User: What is the starting design, and how does it sit on this C-type lectin domain-containing protein from Folsomia candida?

Target: MNYFVQVEKQKLVVKMWWQLQPLLLLGVVSFCATEDLALDSVAQGGSIKAQNYLGAWEGKRYYRAEDTQATWSESLTRCSSQGMVLADFGSTSEVAAVAGILDNFWYWTAGKLIPTFKWETTQGAVNVPVIEDDSLCVLINSAGFLHDAPCSGLAYTLCHT

Starting binder: EYEEGEYDDGTKMYLFRVEIDGEKYKIIILEYEDEDGKTVYEIFISKKENGKFRLIAYVKIVE

This is the structural model for those sequences.
């Protein structure tokens, strides 16, 4: 990483810290984030194990299903078998919030690539059967990066309610 | 540690992993323009407690 870029980003964080001071003094920031997270981490009334619970954001609760890696298809089944779904995200804000509660692994999400083949020459749809290898599915990591990867690959399973 | 990225909608993301007095934090900042042309910052602060990251603060700033 370029030292010059590192110094500029540290200045940005300091500038934003000064902008946070009035809100922190009013207690607004603490109320919004702290109460939501605390309620979900303690007040879980279901039978879901606490070690699999990761956190909550805007009405969704996020879980790592099991402590083992799996394919995307296996992850889909893991979530549904526990009455949940593979995680989907409706905004970059949700991606960032979820990234904030992840450890340093890659997690399967609900994203799956559904391609349509066309003939390059005619631009017409390929109507005849094609033998397809693996498809691509979407992973998320603890930095909030969303990346495609073969669905047959192994990663942890991220579910939400 | 420091990472950065940009999402397909033009939202910029900045990640800082910092340690203060032995406590580990993760700070994620989103920067984008709203439909009025104002710059928006969203700040997500997480703290590592008992081996797990917990989101402890969220701030949205519109300039």
């Amino acid at each position: 990483m370029n030292y010059f870029v590192q110094v500029e980003k540290q200045k940005l964080v300091v500038k934003m810290w000064w902008q946070l001071q009035p809100l922190l003094l009013l207690g607004v920031v603490s109320f919004c984030a702290t109460e939501d997270l605390a309620l979900d981490s303690v007040a879980q009334g279901g039978s879901i194990k606490a070690q699999n619970y990761l956190g909550a954001w805007e009405g969704k609760r996020y879980y790592r299903a099991e402590d083992t890696q799996a394919t995307w298809s296996e992850s889909l089944t893991r979530c549904s078998s526990q009455g949940m779904v593979l995680a989907d995200f409706g905004s970059t804000s949700e991606v960032a919030a979820v990234a904030g509660i992840l450890d340093n692994f890659w997690y399967w999400t609900a994203g799956k690539l559904i391609p349509t083949f066309k003939w390059e020459t005619t631009q017409g749809a390929v109507n005849v059967p094609v033998i397809e290898d693996d498809s691509l599915c979407v992973l998320i990591n603890s930095a909030g990066f969303l990346h495609d990867a073969p669905c047959s690959g192994l990663a942890y399973t991220l579910c939400h309610t | 540690e420091y990472e950065e990225g940009e999402y397909d909608d033009g939202t910029k993301m900045y990640l800082f992993r910092v340690e203060i007095d032995g406590e580990k934090y993760k700070i994620i900042i989103l920067e984008y323009e709203d439909e009025d042309g104002k710059t928006v910052y969203e700040i997500f602060i997480s703290k590592k407690e008992n081996g797990k990251f917990r989101l402890i603060a969220y701030v949205k700033i519109v300039e």

Model: It is a 63-residue minibinder with five strands. Binder Ile28, Leu30 and Phe44 lie against the target helix running from Thr92 to Ile101, while binder Lys26 hydrogen-bonds to the target backbone near that helix's end. Other binder side chains reach target Phe145, Trp57 and a second helix around Met16. All structures and effects described here are computed predictions for the interface, not measurements. Each design is compared with the template, the best binder so far.

User: What happens with Arg17Ser and Ala57Leu in the binder?

Model: The pair is predicted to be tolerated, with no real change, so the template stays. Ser17 loses arginine's hydrogen bonds to target Asn104 and Ser142, while Leu57 just grazes target Val28, Val29 and Leu37. Those bonds may matter little, or the two mutations may offset each other.

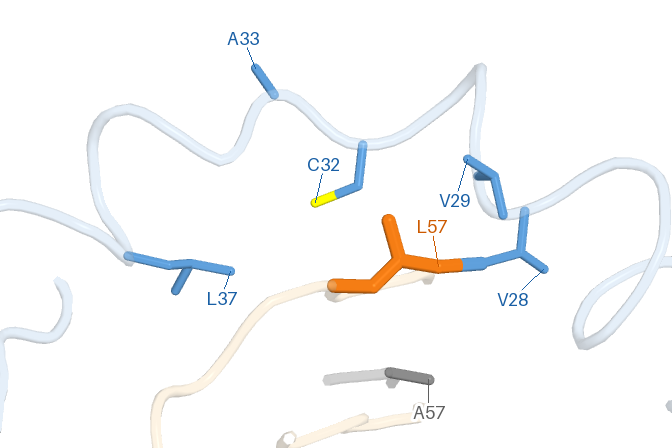
Ala57Leu near target Val28, Val29 and Leu37, with the old side chain gray, the new one orange and target residues blue. Each close-up shows one of several predicted models, with close polar atoms joined by dashes; the text goes by what most predictions agree on, which may be fewer bonds.

User: And Phe16Met with Val59Ala?

Model: Predicted binding is about the same, and neither is kept. Binder Met16 holds on to target Val13 but gives up Lys9, and the short Ala59 no longer reaches target Leu20 or Val29. The lost contacts appear dispensable.

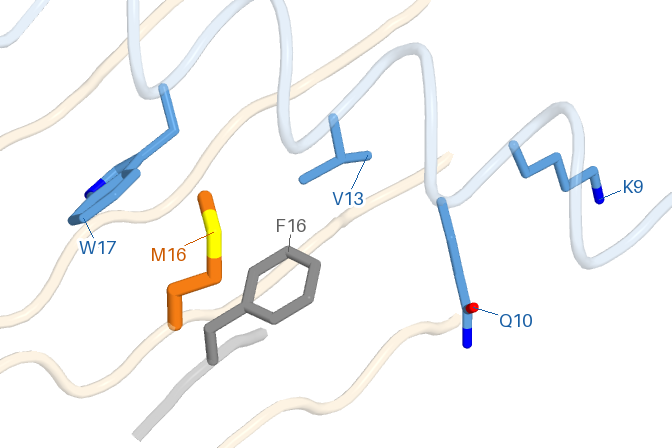
Phe16Met beside target Lys9, Gln10, Val13 and Trp17.

User: What about Leu30Trp and Glu63Arg?

Model: This design is predicted to bind far worse, with no reliable placement on the target. In the template, Leu30 rests against target Thr92 and Ala96, whereas Glu63 has no lasting contact. A bulky indole crowding the helix is therefore the likelier cause.

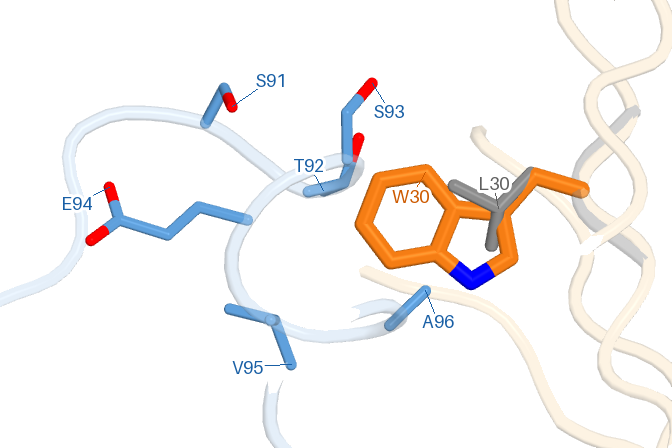
Leu30Trp, overlaid on the template's pose, near target Thr92, Ser93 and Ala96.

User: How do Tyr7Phe and Leu30Met fare?

Model: Together they are predicted to be damaging. Phe7 still lies against target Thr92 and Val95 but, lacking the hydroxyl, loses the hydrogen bond to the backbone of target Gly144. Met30 keeps leucine's partners and adds target Ser93. Either the missing bond or methionine's greater flexibility could be the cost.

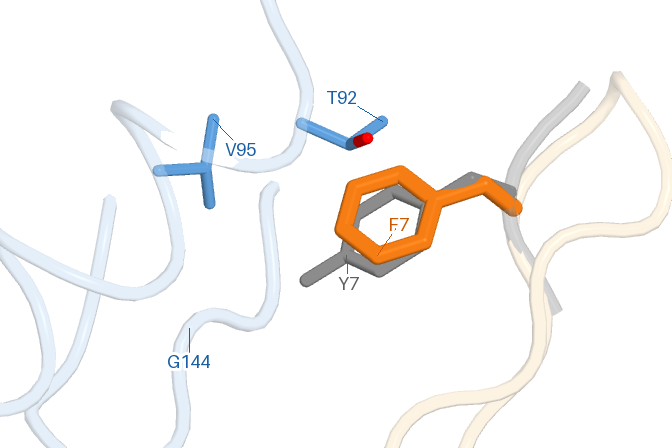
Tyr7Phe with target Thr92, Val95 and Gly144.

User: What do Val59Tyr and Glu63Leu do?

Model: They are predicted to be tolerated, with no gain to carry forward. Tyr59 trades target Leu20 and Val29 for Leu23, and binder position 63 stays out of contact. Position 59 thus seems to accept both small and large side chains.

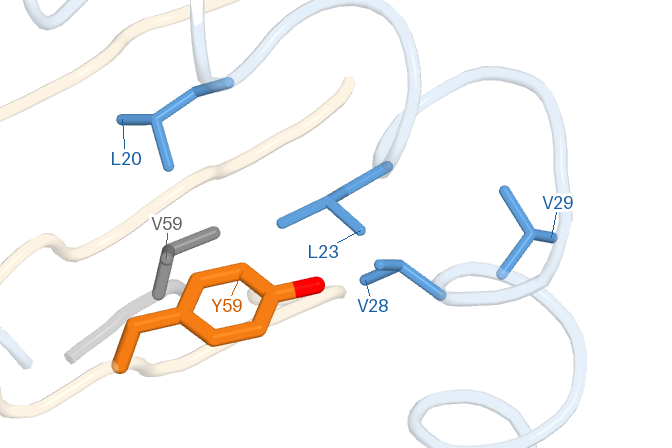
Val59Tyr among target Leu20, Leu23, Val28 and Val29.

User: And Leu30Tyr with Ile56Leu?

Model: The combination is predicted to be severely damaging, leaving the binding arrangement uncertain. Binder Ile56 has no stable target contact to lose, so suspicion falls on Tyr30. As with tryptophan, a rigid ring may not fit where leucine meets target Thr92 and Ala96.

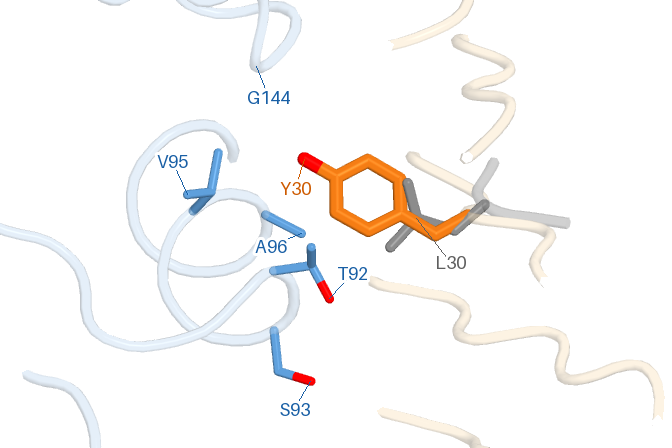
Leu30Tyr beside target Thr92, Ser93, Val95 and Ala96.

User: What comes of Glu3Asp and Tyr58Asp?

Model: The binder is predicted to bind worse. Asp3 still touches target Phe145, but Asp58 only brushes target Phe31 and Trp57, where tyrosine lies against Trp57. A short, charged side chain is probably a poor replacement for that aromatic contact, even though binder Ile20 now meets target Trp17.

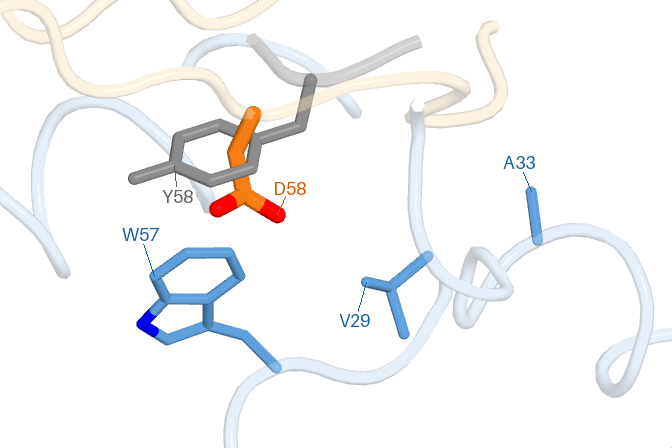
Tyr58Asp near target Val29, Ala33 and Trp57.

User: How about Asp9Asn and Leu30Val?

Model: These are predicted to be damaging. Asn9 loses a faint contact with target Thr92, and Val30 scarcely reaches target Thr92 and Ala96. Nearby, binder Tyr7 leaves target Val95, and binder Met13 shifts from target Phe145 to Ala96 and Gly144. Valine may be too short to fill leucine's space.

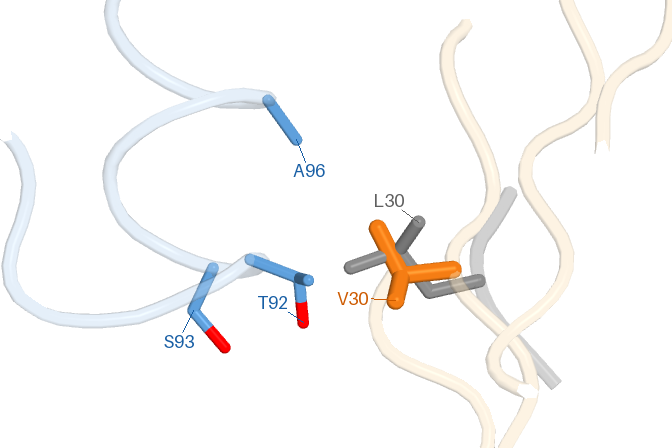
Leu30Val facing target Thr92, Ser93 and Ala96.

User: What is the effect of Tyr14Val and Leu55Tyr?

Model: Worse binding is predicted. Val14 gains a marginal touch on target Met16, and Tyr55 meets target Leu37 and Trp57 just as leucine does. The contacts don't explain the decline.

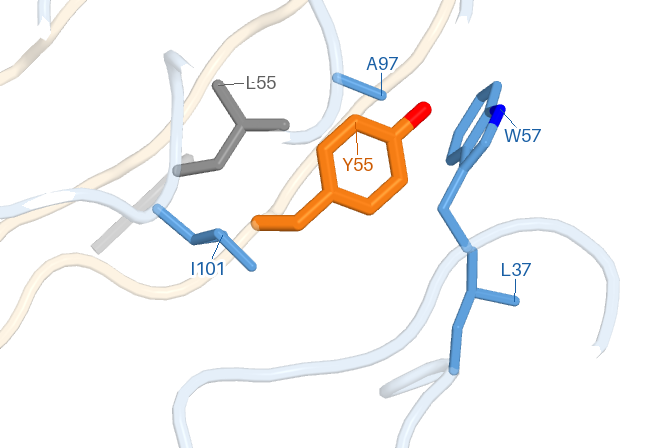
Leu55Tyr among target Leu37, Trp57, Ala97 and Ile101.

User: And Leu15Gln with Ser46Lys?

Model: They are predicted to be highly damaging, and no dependable complex emerges. In the template, Leu15 contacts target Ala143, while Ser46 sits against target Gly100 and hydrogen-bonds to its backbone. Lysine may be too long for that close approach, and glutamine brings a polar group to a nonpolar contact. Either could be responsible.

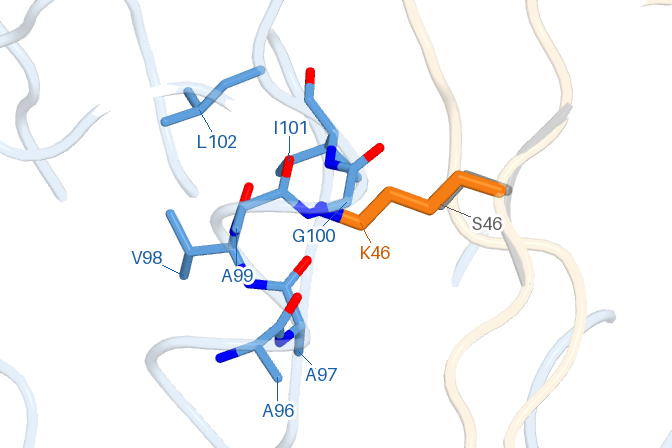
Ser46Lys, overlaid on the template's pose, near target Ala99, Gly100 and Ile101.

User: What happens with Lys26Thr and Ile28Gln?

Model: This design is predicted to bind far worse, and its position on the target is unresolved. Lys26 normally hydrogen-bonds to the backbone of target Ala99, Leu102 and Ser142, which threonine is probably too short to do. Gln28 also puts an amide where isoleucine covers the methyl groups of target Ala96 and Ala99.

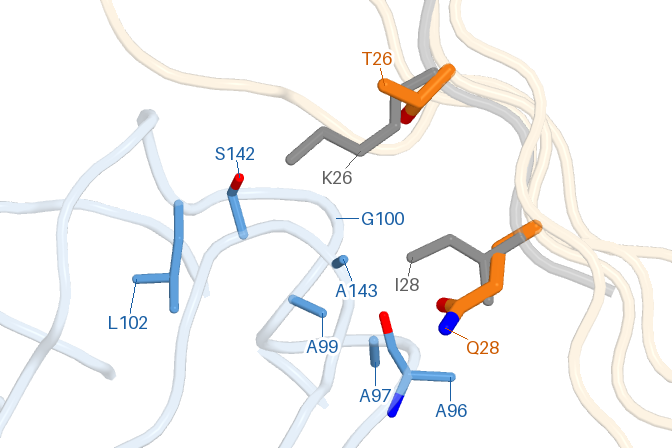
Ile28Gln and Lys26Thr, overlaid on the template's pose, with target Ala96, Ala99, Leu102 and Ser142.

User: What about Leu15Ala and Phe53Trp?

Model: The pair is predicted to be advantageous, and this design becomes the template. Ala15 still contacts target Ala143, and Trp53 still lies on target Ile101. Elsewhere, binder Tyr2 gains target Gln10 and binder Ile20 gains target Trp17. Alanine may let the strand settle closer, and tryptophan may cover more of the isoleucine, but their contributions can't be separated.

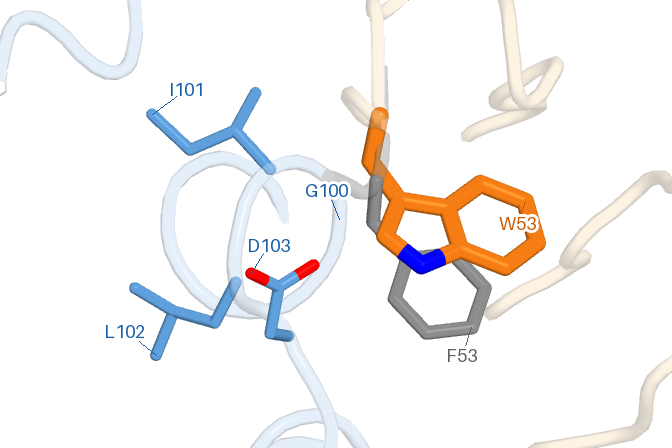
Phe53Trp beside target Gly100, Ile101, Leu102 and Asp103.

User: How do Thr11Ser and Lys26Tyr fare?

Model: Far worse binding is predicted. Ser11 grazes target Thr92 much as threonine does. Tyr26 keeps target Gly100 and the backbone bond to Ser142, but loses the bonds to Ala99 and Leu102, and other binder contacts with target Phe145 and Val95 disappear. A hydroxyl seems unable to replace lysine's charged amino group, which can donate several hydrogen bonds at once.

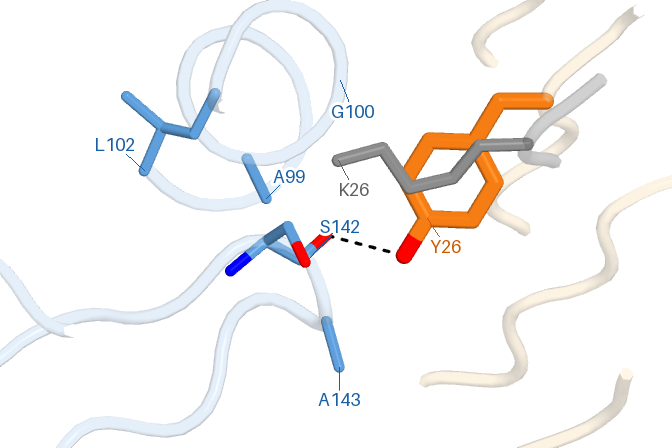
Lys26Tyr with target Ala99, Gly100, Leu102 and Ser142.

User: And Tyr7Phe with Met13Ile?

Model: This design is predicted to bind better, and both mutations join the template. Phe7 again keeps target Thr92 and Val95 without bonding to Gly144. Ile13 touches target Gly144 as well as Phe145, and binder Thr11 settles against target Thr92, though binder Leu55 loses target Ala97.

Branched isoleucine suits a strand and may fit this patch more snugly. Tyrosine's hydrogen bond appears unnecessary here, which points toward Leu30Met in the earlier pairing, although the templates differ.

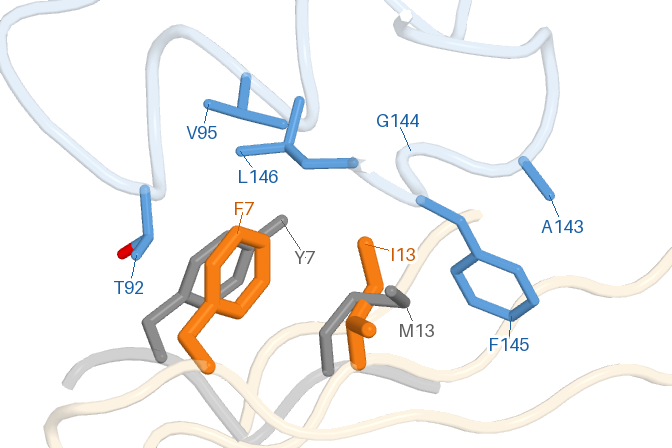
Tyr7Phe and Met13Ile near target Thr92, Val95, Gly144 and Phe145.

User: What do Val18Ile and Ile27Leu do?

Model: They are predicted to be tolerated, with no net change, so the template stands. Both positions lose their contact with target Trp17, and Leu27 only skims target Val13. New contacts from binder Tyr2 and Glu4 to the target's N-terminal end may compensate.

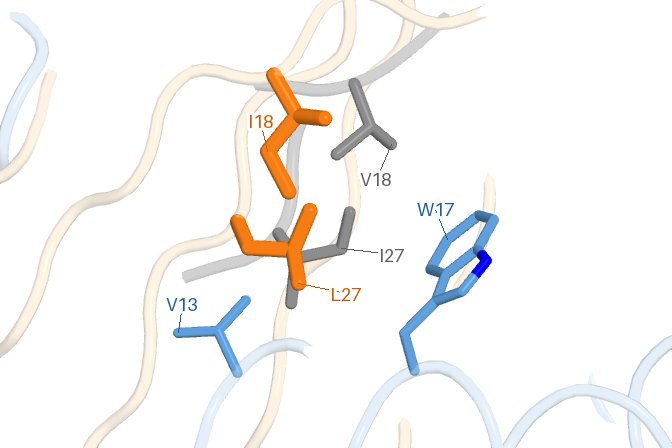
Ile27Leu and Val18Ile beside target Val13 and Trp17.

User: How about Ile13Phe and Val18Glu?

Model: These mutations are predicted to be damaging. Phe13 retains target Phe145 but loses Gly144, and Glu18 drops away from target Trp17. The preceding design also loses that Trp17 contact without a net penalty, so the ring's fit or the new charge may matter more.

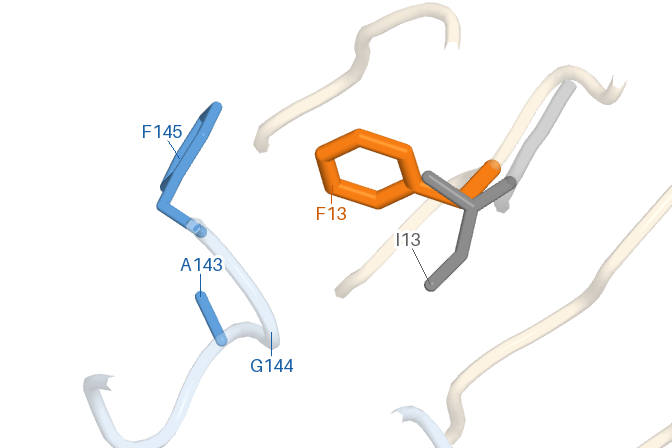
Ile13Phe facing target Ala143, Gly144 and Phe145.

User: What comes of Tyr14Val with Leu30Lys?

Model: The result is predicted to bind far worse. Tyr14 touches target Val13 in this template, and valine loses that contact. Lys30 hydrogen-bonds to target Thr92 and Ser93 but leaves Ala96, while other binder contacts with target Val95, Thr92 and Leu20 fall away. The new bonds probably don't repay the lost nonpolar packing, though Val14 may share the blame.

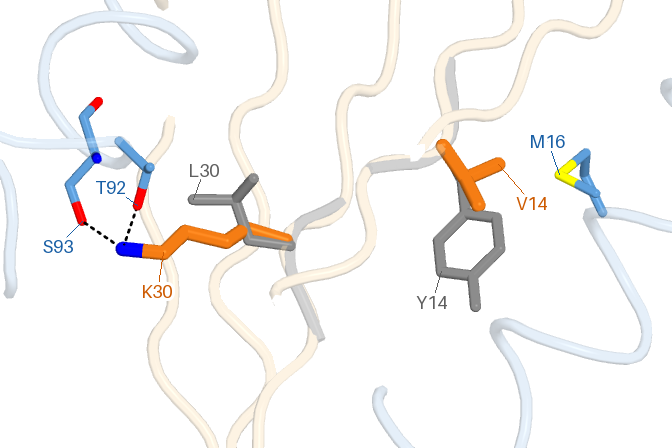
Leu30Lys and Tyr14Val, with the template overlaid on the new pose, near target Met16, Thr92 and Ser93.

User: And Lys26Glu with Phe44Tyr?

Model: A severely damaging effect is predicted, with no trustworthy binding arrangement. Glutamate can't donate lysine's hydrogen bonds, and its negative charge would likely be repelled by the target's backbone carbonyls. Tyr44 adds a hydroxyl where phenylalanine nestles among target Trp57, Ser93, Ala96 and Ala97, which may also be costly.

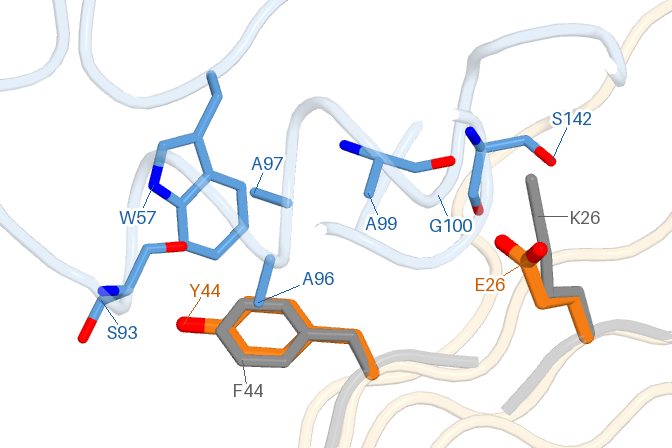
Phe44Tyr and Lys26Glu, overlaid on the template's pose, with target Trp57, Ser93, Ala96, Ala99 and Ser142.

User: What happens with Leu30Arg and Phe44Tyr?

Model: This design is predicted to bind far worse. Arg30 keeps leucine's partners and hydrogen-bonds to target Thr92, while Tyr44 bonds to target Ser93. Binder Glu42 loses its own bond to that serine, and binder Tyr58 leaves target Trp57, although some contacts appear elsewhere. Burying polar groups here may cost more than their bonds return, but neither mutation is tested alone.

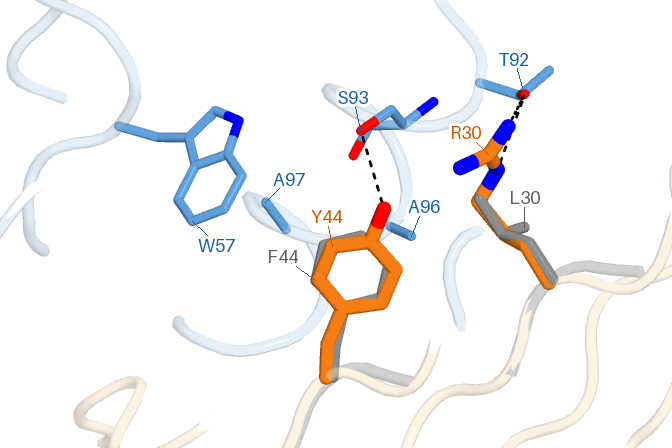
Phe44Tyr and Leu30Arg among target Trp57, Thr92, Ser93, Ala96 and Ala97.

User: Which design is best overall?

Model: It is the template carrying Tyr7Phe, Met13Ile, Leu15Ala and Phe53Trp. It is predicted to bind far better than the starting design, with a confidently modelled interface.

Final binder: EYEEGEFDDGTKIYAFRVEIDGEKYKIIILEYEDEDGKTVYEIFISKKENGKWRLIAYVKIVE

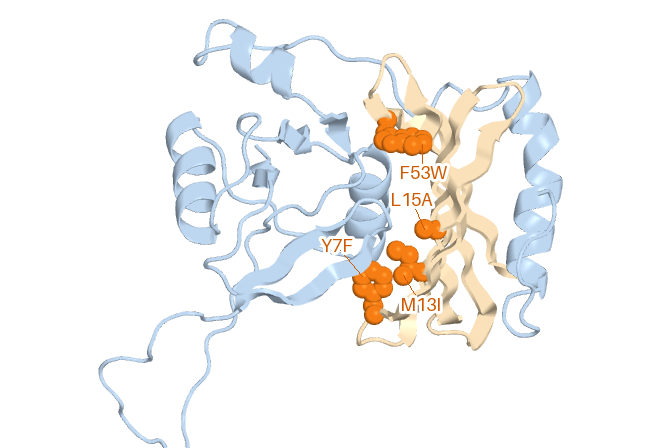
The whole final complex, with the target pale blue, the binder pale orange and the side chains that differ from the start as orange spheres.

User: So what does this target want from a binder?

Model: The predictions favor closely fitting nonpolar side chains along the target helix from Thr92 to Ile101: binder Ile28, Leu30 and Phe44. Every design replacing Leu30 is predicted to bind worse, most severely with aromatic or charged substitutes. Near the helix's end, they favor binder Lys26 for its backbone hydrogen bonds and a small Ser46 against target Gly100.

Around that core, the favored binder has Phe7 on target Thr92 and Val95, Ile13 and Ala15 along target Ala143 to Phe145, Trp53 on target Ile101, and Leu55 and Tyr58 on target Trp57. Binder positions 16, 17, 57, 59 and 63 look more forgiving.

Because the mutations come in pairs, these individual preferences are inferences. Taken together, the predictions argue against replacing Lys26, crowding positions 30 and 46, or putting polar groups into the nonpolar core, even where they form new hydrogen bonds.